# A minibinder for Trafficking protein particle complex subunit 2

The binder covers a mostly helical surface of its target, Trafficking protein particle complex subunit 2 from sordariomyceta. A phenylalanine sits at the centre of this surface, with acidic residues along one side and an aromatic ring on a neighbouring strand.

Target sequence: MSYYFAIVGTQDNPLFEYEFGTSKQGGDGQSRFTEQVRHLNQFILHSSLDIAEEVQWSSGQMYLKCIDKFFNNYISCFVTGGNVKFLLLHQPTTPTSTATSRSSTAIGANPTSPATEEAIKMFFTEVYDNWVKAIMNPFYKANMEVRSPIFRARVAAAGRKYL

Starting binder, 89 residues: MRVLIYEGDGDLDGPVAAREARSPRSARRLMRQLRDFISKFVADDPDGVTIFIEDEDFARRLAASLPGLSVRVRPAPEGFWAVRFRPAN

Predicted complex (target, then binder):
Amino acid sequence: MSYYFAIVGTQDNPLFEYEFGTSKQGGDGQSRFTEQVRHLNQFILHSSLDIAEEVQWSSGQMYLKCIDKFFNNYISCFVTGGNVKFLLLHQPTTPTSTATSRSSTAIGANPTSPATEEAIKMFFTEVYDNWVKAIMNPFYKANMEVRSPIFRARVAAAGRKYL
Amino acid sequence: MRVLIYEGDGDLDGPVAAREARSPRSARRLMRQLRDFISKFVADDPDGVTIFIEDEDFARRLAASLPGLSVRVRPAPEGFWAVRFRPAN
Repeated sequence: MSYYFAIVGTQDNPLFEYEFGTSKQGGDGQSRFTEQVRHLNQFILHSSLDIAEEVQWSSGQMYLKCIDKFFNNYISCFVTGGNVKFLLLHQPTTPTSTATSRSSTAIGANPTSPATEEAIKMFFTEVYDNWVKAIMNPFYKANMEVRSPIFRARVAAAGRKYL
Repeated sequence: MRVLIYEGDGDLDGPVAAREARSPRSARRLMRQLRDFISKFVADDPDGVTIFIEDEDFARRLAASLPGLSVRVRPAPEGFWAVRFRPAN
């Protein structure tokens, strides 16, 4: 199972991106994306922002759960108080529908198991705690890209721990 | 307005992505995202992509926005317009 994680600023701009694979069930923690698949995953993840904003308006929680689905690609979302969005594209092992138009209308649907949903929530929460530390830097400005090696290591560790 | 994305000419497999834009703002955002995706994906892929779009004006504007590619616009069933992008010859 491969994951694509991104942090997107308030101007649709990427602040952080990280690809990884599962560390569970003998996984080596490495993603297996080809270049074409990577471009597609970037489009799918970033074009889900409209759905995230719709769900955010109806939700009082930071963790929005799975907000979008297309075949075996699921997007989970977590929104900070500053409207920065954490997005995780993932492919769960459970069977999924193949209908494209239904995935566009499945706002708020959660096709993942309760255990997978909890693992993703824990991942987002740990990344958020580290995000707050990373942006407390006096030189950090809103919507600035985060290039910190320490933060990247913390995201990688959270991925190994929960996903 | 619905948009369906197919690899290559779109004949045999289902779409690889689908989106819907319900407002002018969403449509402008989707246009930028499609331009960025198409330019990157098609750069070295001779099979390219086919985009089915429920709006003729959007389809023609998208096609015109990527003049460095081989682009063909055709009407398609069910009110769609097919925009085929390939690397330039």

All structures and binding outcomes here are computed predictions, and none comes from an experiment.

The binder's first helix and first two strands gather around the central ring, target Phe43. Each mutant is made from the template, meaning the best design so far, and is compared with it. Edited residues always belong to the binder.

## The central patch and its borders

Q: Ala18 on the second strand rests on target Phe70. Gln33 on the first helix touches target Phe43 and Ser47 and hydrogen-bonds to the backbone of target His46, while loop residue Pro87 has no lasting contact. What comes of Ala18 to Leu, Gln33 to His and Pro87 to Arg?

A: The mutant scores below the template. Leu18 and His33 keep the old contacts, His33 also packs against target His46, and Arg87 stays free. Binder Arg19 loses its hydrogen bond to the backbone of target Ser47, and binder Arg22 its salt bridge to target Glu54. No single edit can be blamed.

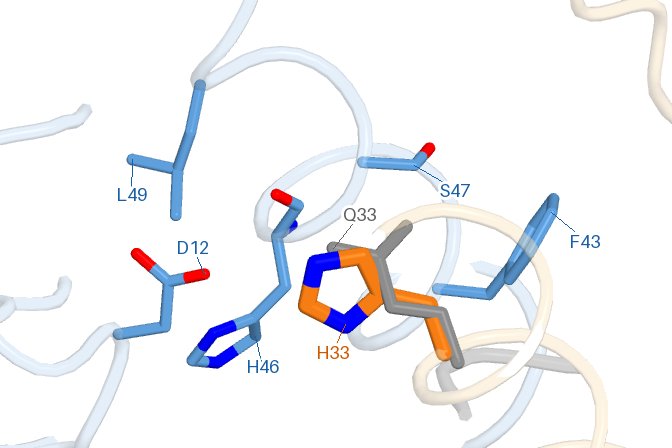
Gln33 to His near target Phe43, His46 and Ser47, with the old side chain gray, the new one orange and target residues blue. Here and below, any dashes link polar atoms that lie close in one sampled model; the text counts only contacts that most of the models share.

Q: Like Gln33, Ile5 on the first strand touches target Phe43, while loop residue Asp45 grazes target Gln36. How do Ile5 to Leu, Gln33 to Phe and Asp45 to Leu fare?

A: They are predicted to diminish binding greatly, and the binder cannot be placed reliably. A rigid ring at position 33 may crowd the centre, though the other edits could also be responsible.

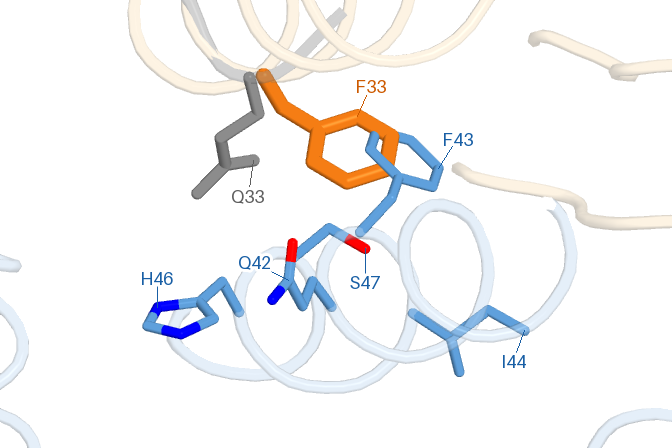
Gln33 to Phe, overlaid on the template's pose, near target Phe43, His46 and Ser47.

Q: Along the first helix, Leu34 meets target Phe43, Phe37 spans target His39, Leu40 and Phe43, and Phe41 leans on target Gln36. What about Leu34 to Ile, Phe37 to Trp and Phe41 to Thr?

A: This mutant scores far below the template and has no dependable binding position. Ile and Thr branch close to the backbone and suit helices less well, and Trp needs more room than Phe. Any of these might upset the fit.

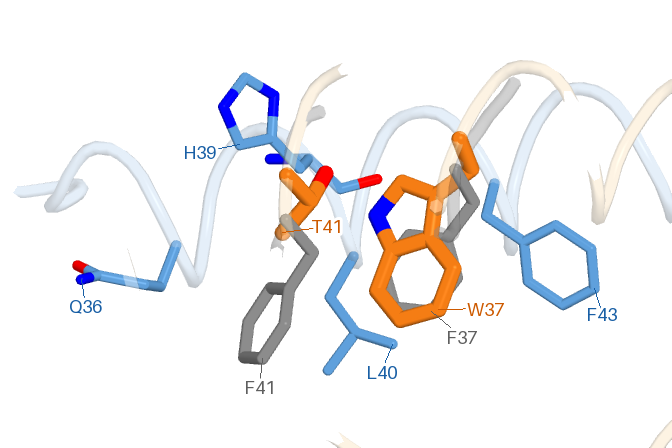
Phe37 to Trp and Phe41 to Thr, overlaid on the template's pose, with target Gln36, His39, Leu40 and Phe43.

Q: Lys40, on the same helix, lies against target His39. What does Lys40 to Tyr do?

A: Predicted binding diminishes sharply, leaving the binder's placement uncertain. The flexible lysine probably fits this polar edge in a way that a stiff ring cannot.

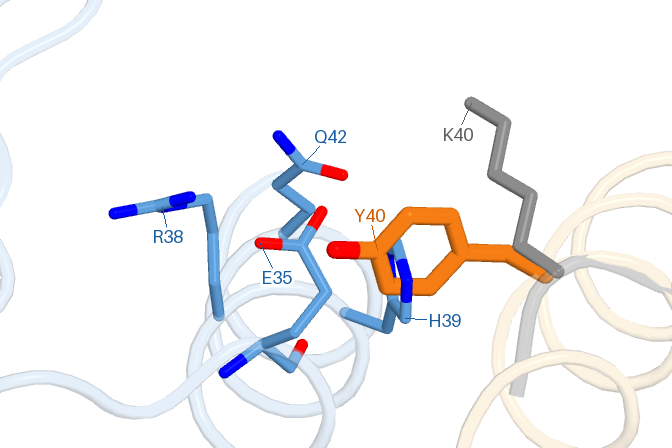
Lys40 to Tyr, overlaid on the template's pose, near target Glu35, His39 and Gln42.

Q: Ala18 offers only a methyl side chain where it meets target Phe70. What follows from Ala18 to His?

A: The mutant scores far below the template, with no trustworthy pose. Either the size or the polarity of histidine could be the cause.

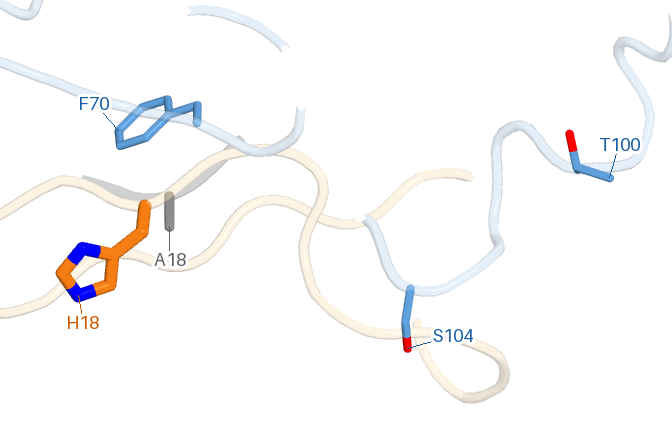
Ala18 to His, with target Phe70, Thr100 and Ser104.

Q: And Ala18 to Tyr, which puts a different ring beside target Phe70?

A: It too is predicted to diminish binding greatly, again without a reliable pose. Since two different rings fare alike, the likelier explanation is that this strand needs a small side chain to lie close to the target.

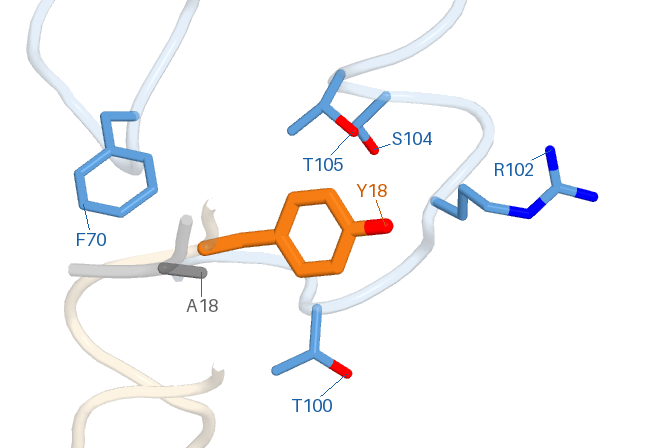
Ala18 to Tyr, with target Phe70, Thr100, Arg102 and Ser104.

Q: Gln33 is a polar residue touching target Phe43 and Ser47, with a hydrogen bond to the backbone of target His46. What happens with Gln33 to Leu alone?

A: The edit is predicted to boost binding, and this mutant becomes the template. Leu33 gives up the hydrogen bond and nestles against target Phe43, His46 and Ser47, suggesting that a medium-sized nonpolar group is worth more here. Binder Arg19 and Arg22 lose the same contacts as in the first mutant, so those losses alone probably do not explain that mutant's decline.

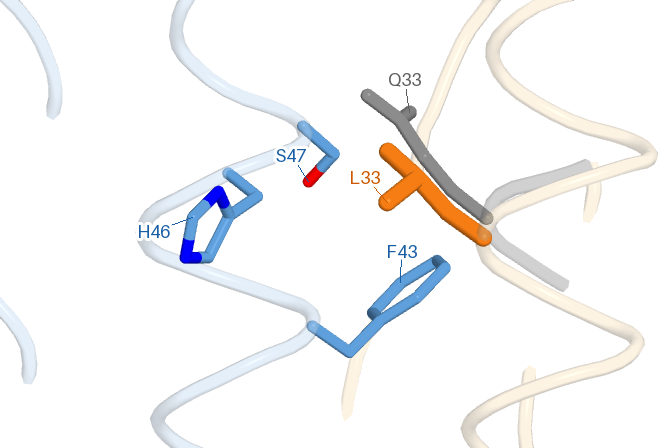
Gln33 to Leu, with target Phe43, His46 and Ser47.

## The acidic side

Q: Arg19 on the second strand touches target Phe43, hydrogen-bonds to target Ser47 and the Ile44 backbone, and forms a salt bridge with target Asp68. On the first helix, Ser26 hydrogen-bonds to target Asp50, and Lys40 contacts target His39 and Gln42. What is the effect of Arg19 to His, Ser26 to Tyr and Lys40 to Thr?

A: Together they score far below the template, and no convincing complex emerges. Histidine lacks arginine's reach and dependable charge, which is one plausible cause, but all three edits alter polar contacts.

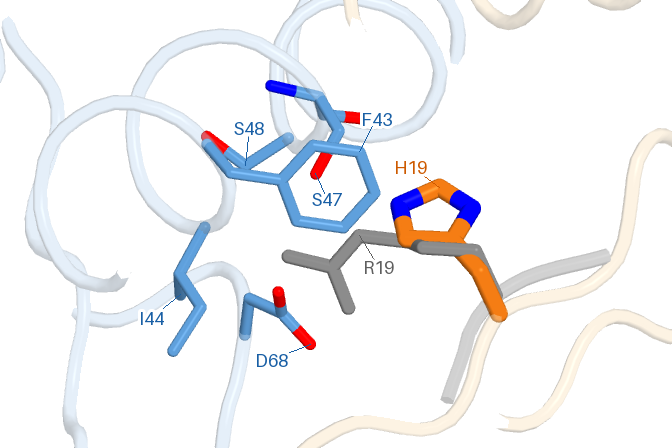
Arg19 to His, overlaid on the template's pose, with target Phe43, Ile44, Ser47 and Asp68.

Q: Arg29 on the first helix forms salt bridges with target Asp12, Asp50 and Glu53 and lies against target Leu49. How does Arg29 to Asn fare?

A: It is predicted to diminish binding severely. Asn29 only brushes target Asp50, binder Arg32 loses its salt bridge to target Asp12, and contacts farther away shift. This acidic cluster appears to need a long, positive side chain.

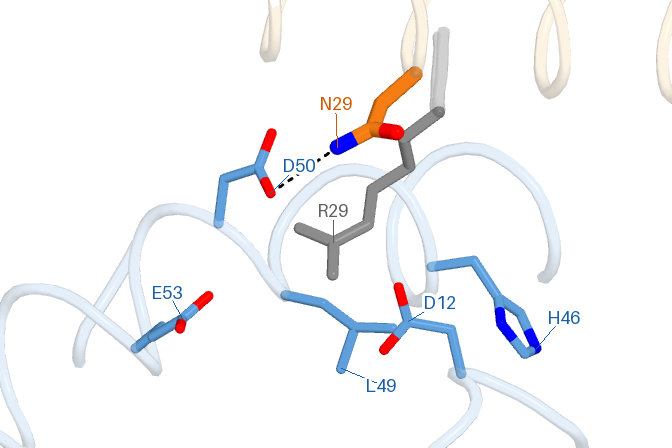
Arg29 to Asn, with target Asp12, Leu49, Asp50 and Glu53.

## Loops and packing positions

Q: Pro15, in the loop before the second strand, lightly touches target Phe70 and Phe71. What does Pro15 to Ala bring?

A: The mutant scores above the template and replaces it. Ala15 makes the same faint contacts, while binder Arg22 regains its salt bridge to target Glu54. Removing proline's backbone constraint may let the strand settle better, although the local contacts do not show why.

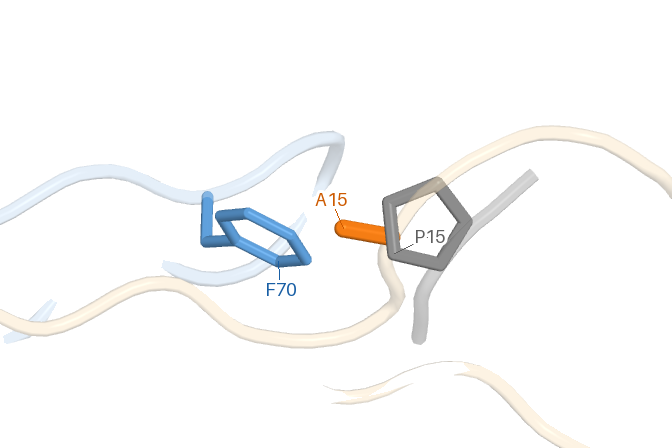
Pro15 to Ala, beside target Phe70.

Q: Phe41 rests on target Gln36 from late in the first helix. What about Phe41 to Ile?

A: This edit is predicted to diminish binding. Ile41 touches both Gln36 and His39 of the target, but binder Ala17 comes off target Phe43. An added contact at the edge may not repay one lost at the centre.

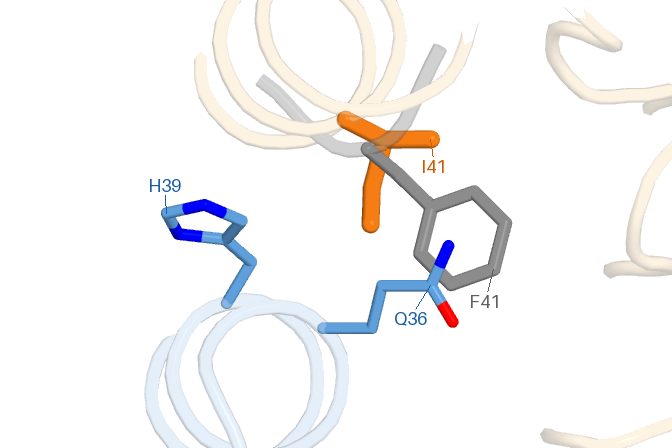
Phe41 to Ile, with target Gln36 and His39.

Q: Ile5 touches target Phe43, whereas Asp11 in a loop and Pro75 on the fourth strand have no stable target contact. What results from Ile5 to Val, Asp11 to Gly and Pro75 to Arg?

A: The combination is predicted to boost binding, so all three edits enter the template. Val5 still meets target Phe43, and the other two make no lasting contact, leaving the gain unexplained by contacts. A more positive net charge might suit the acidic surface, but no edit is isolated.

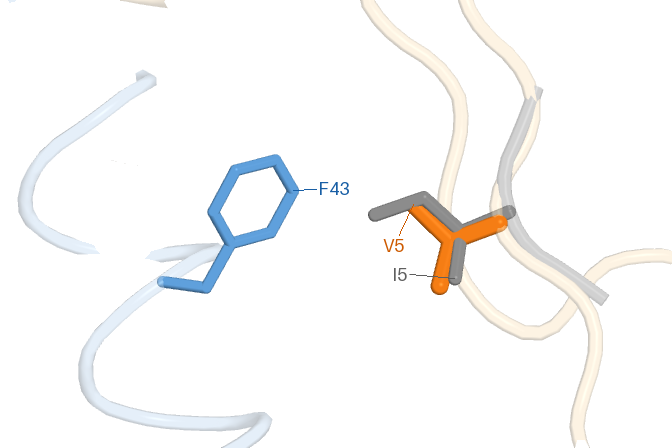
Ile5 to Val, beside target Phe43.

Q: Phe37 reaches from the first helix across target His39, Leu40 and Phe43. What happens with Phe37 to Ser?

A: The mutant scores far below the template. Ser37 only skims target Phe43, and new packing by binder Arg19 and Phe41 does not compensate. The ring likely supplies nonpolar coverage that a small hydroxyl side chain cannot.

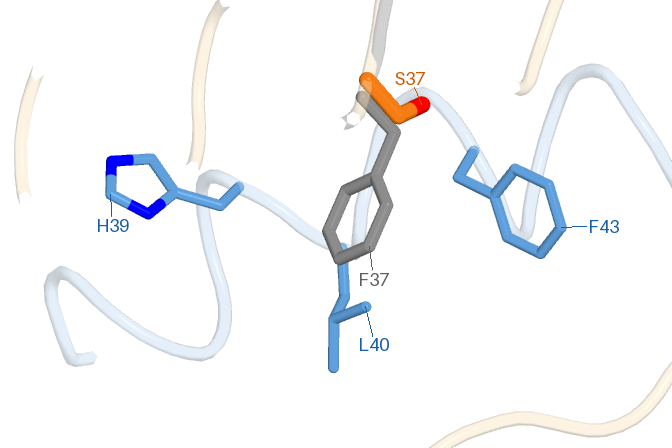
Phe37 to Ser, with target His39, Leu40 and Phe43.

Q: Leu12 sits in a loop with no persistent target contact. What does Leu12 to Pro do?

A: Predicted binding is essentially unchanged, and the template keeps Leu12. Pro12 does not engage the target either, so the position seems to tolerate this change.

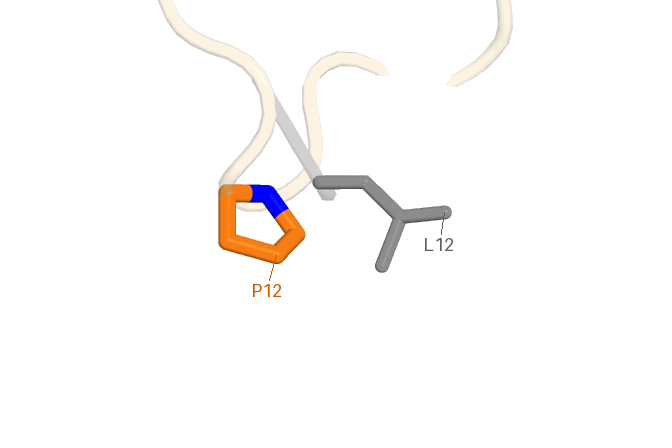
Leu12 to Pro, with the template overlaid on the mutant's pose and no target residue near enough to draw.

## The strands facing the target

Q: Glu20 on the second strand makes only glancing contact with target Asp50. How does Glu20 to Gly turn out?

A: It is predicted to diminish binding greatly. Gly20 has no steady partner, binder Val5 leaves target Phe43, and binder Ala17 picks up target Phe70. Glycine supports strands poorly, so the cost probably comes from loosening the structure that positions other residues.

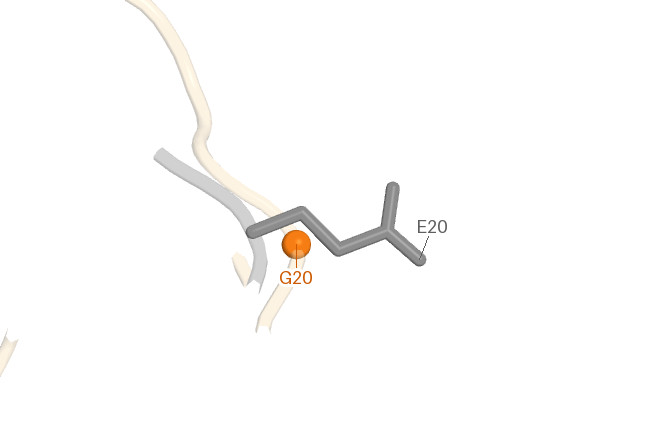
Edit Glu20 to Gly, with no target residue close enough to be drawn.

Q: Ala17 on the second strand fits against target Phe43 and Ile44. On the first helix, Leu30 touches target Phe43 and Arg32 pairs with target Asp12. What comes of Ala17 to Gln, Leu30 to Met and Arg32 to Lys?

A: The mutant scores far below the template. Met30 keeps its contact, Lys32 loses the salt bridge, and Gln17 lies against target Phe70 and Phe71 instead. Binder Val16 and Ala18 also lose their packing, which suggests a displaced strand, though the three edits cannot be separated.

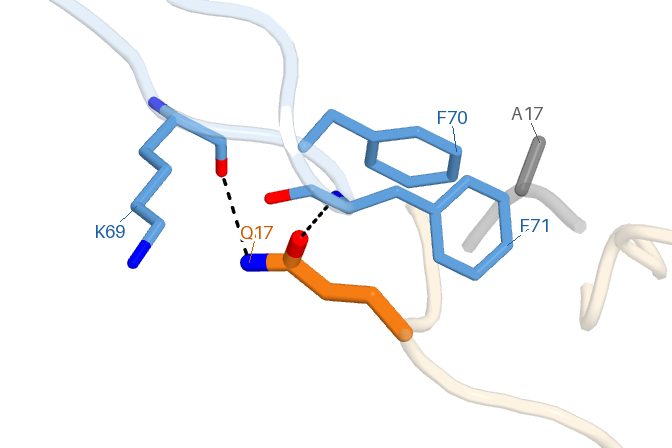
Ala17 to Gln, with the template overlaid on the mutant's pose, near target Lys69, Phe70 and Phe71.

Q: Val16 on the same strand meets target Leu40. What is the effect of Val16 to Tyr?

A: Predicted binding diminishes steeply. Tyr16 contacts target Phe71 in place of Leu40, and binder Ala17 gains target Phe70. The ring is probably too large for the space valine fills.

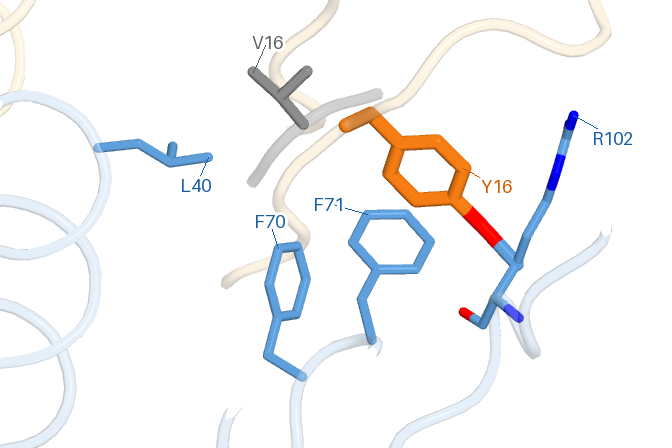
Val16 to Tyr, with target Leu40, Phe70 and Phe71.

Q: Val5 touches target Phe43 from the first strand. What follows from Val5 to Tyr?

A: This mutant scores far below the template. Tyr5 moves to target Leu40 and Phe71, while binder Val16, Ala17 and Ala18 lose their respective contacts with target Leu40, Phe43 and Phe70. The added bulk seems to push the neighbouring strand out of place.

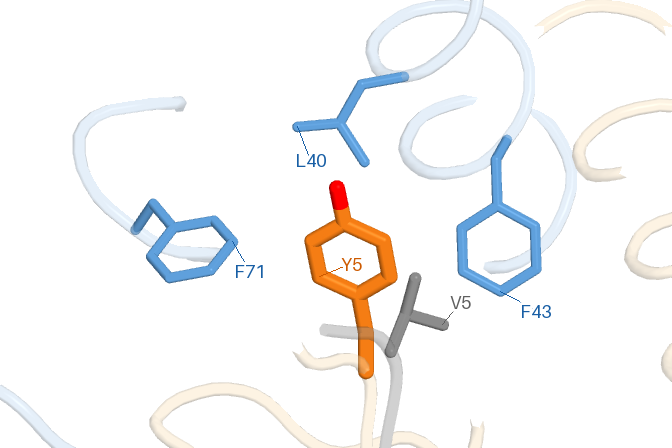
Val5 to Tyr, with target Leu40, Phe43 and Phe71.

## The whole interface

The best design carries Ile5 to Val, Asp11 to Gly, Pro15 to Ala, Gln33 to Leu and Pro75 to Arg. It scores far above the starting binder, and its interface is predicted with confidence.

Final sequence: MRVLVYEGDGGLDGAVAAREARSPRSARRLMRLLRDFISKFVADDPDGVTIFIEDEDFARRLAASLPGLSVRVRRAPEGFWAVRFRPAN

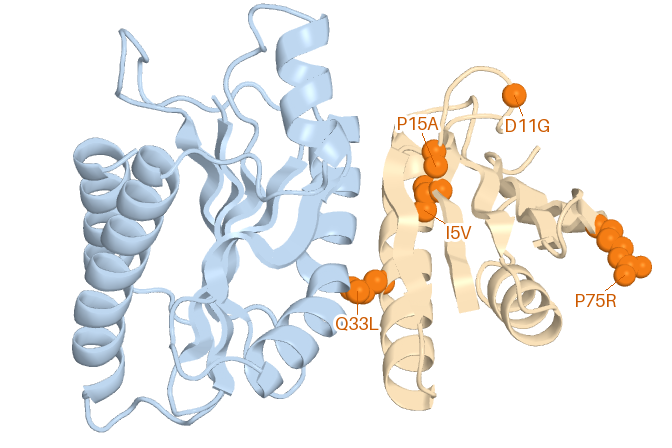
The final complex, with the target pale blue, the binder pale orange and side chains that differ from the start as orange spheres.

The predictions favor a close-fitting nonpolar collar around target Phe43, formed by binder Val5, Ala17, Leu30, Leu33, Leu34 and Phe37. Leucine is preferred to glutamine at position 33, and phenylalanine does better than the replacements tried at 37 and 41.

They also favor long, positive side chains facing the target's acids. Binder Arg29, which reaches target Asp12, Asp50 and Glu53, has the clearest support. Binder Arg19, Arg25 and Arg32 add salt bridges to target Asp68, Glu53 and Asp12, respectively.

Binder positions 5, 16, 17 and 18 do best with compact side chains, and position 15 with alanine rather than proline. The predictions argue against rings at 5, 16, 18 or 40, a short neutral residue at 29, and glycine at 20, even though that position hardly meets the target.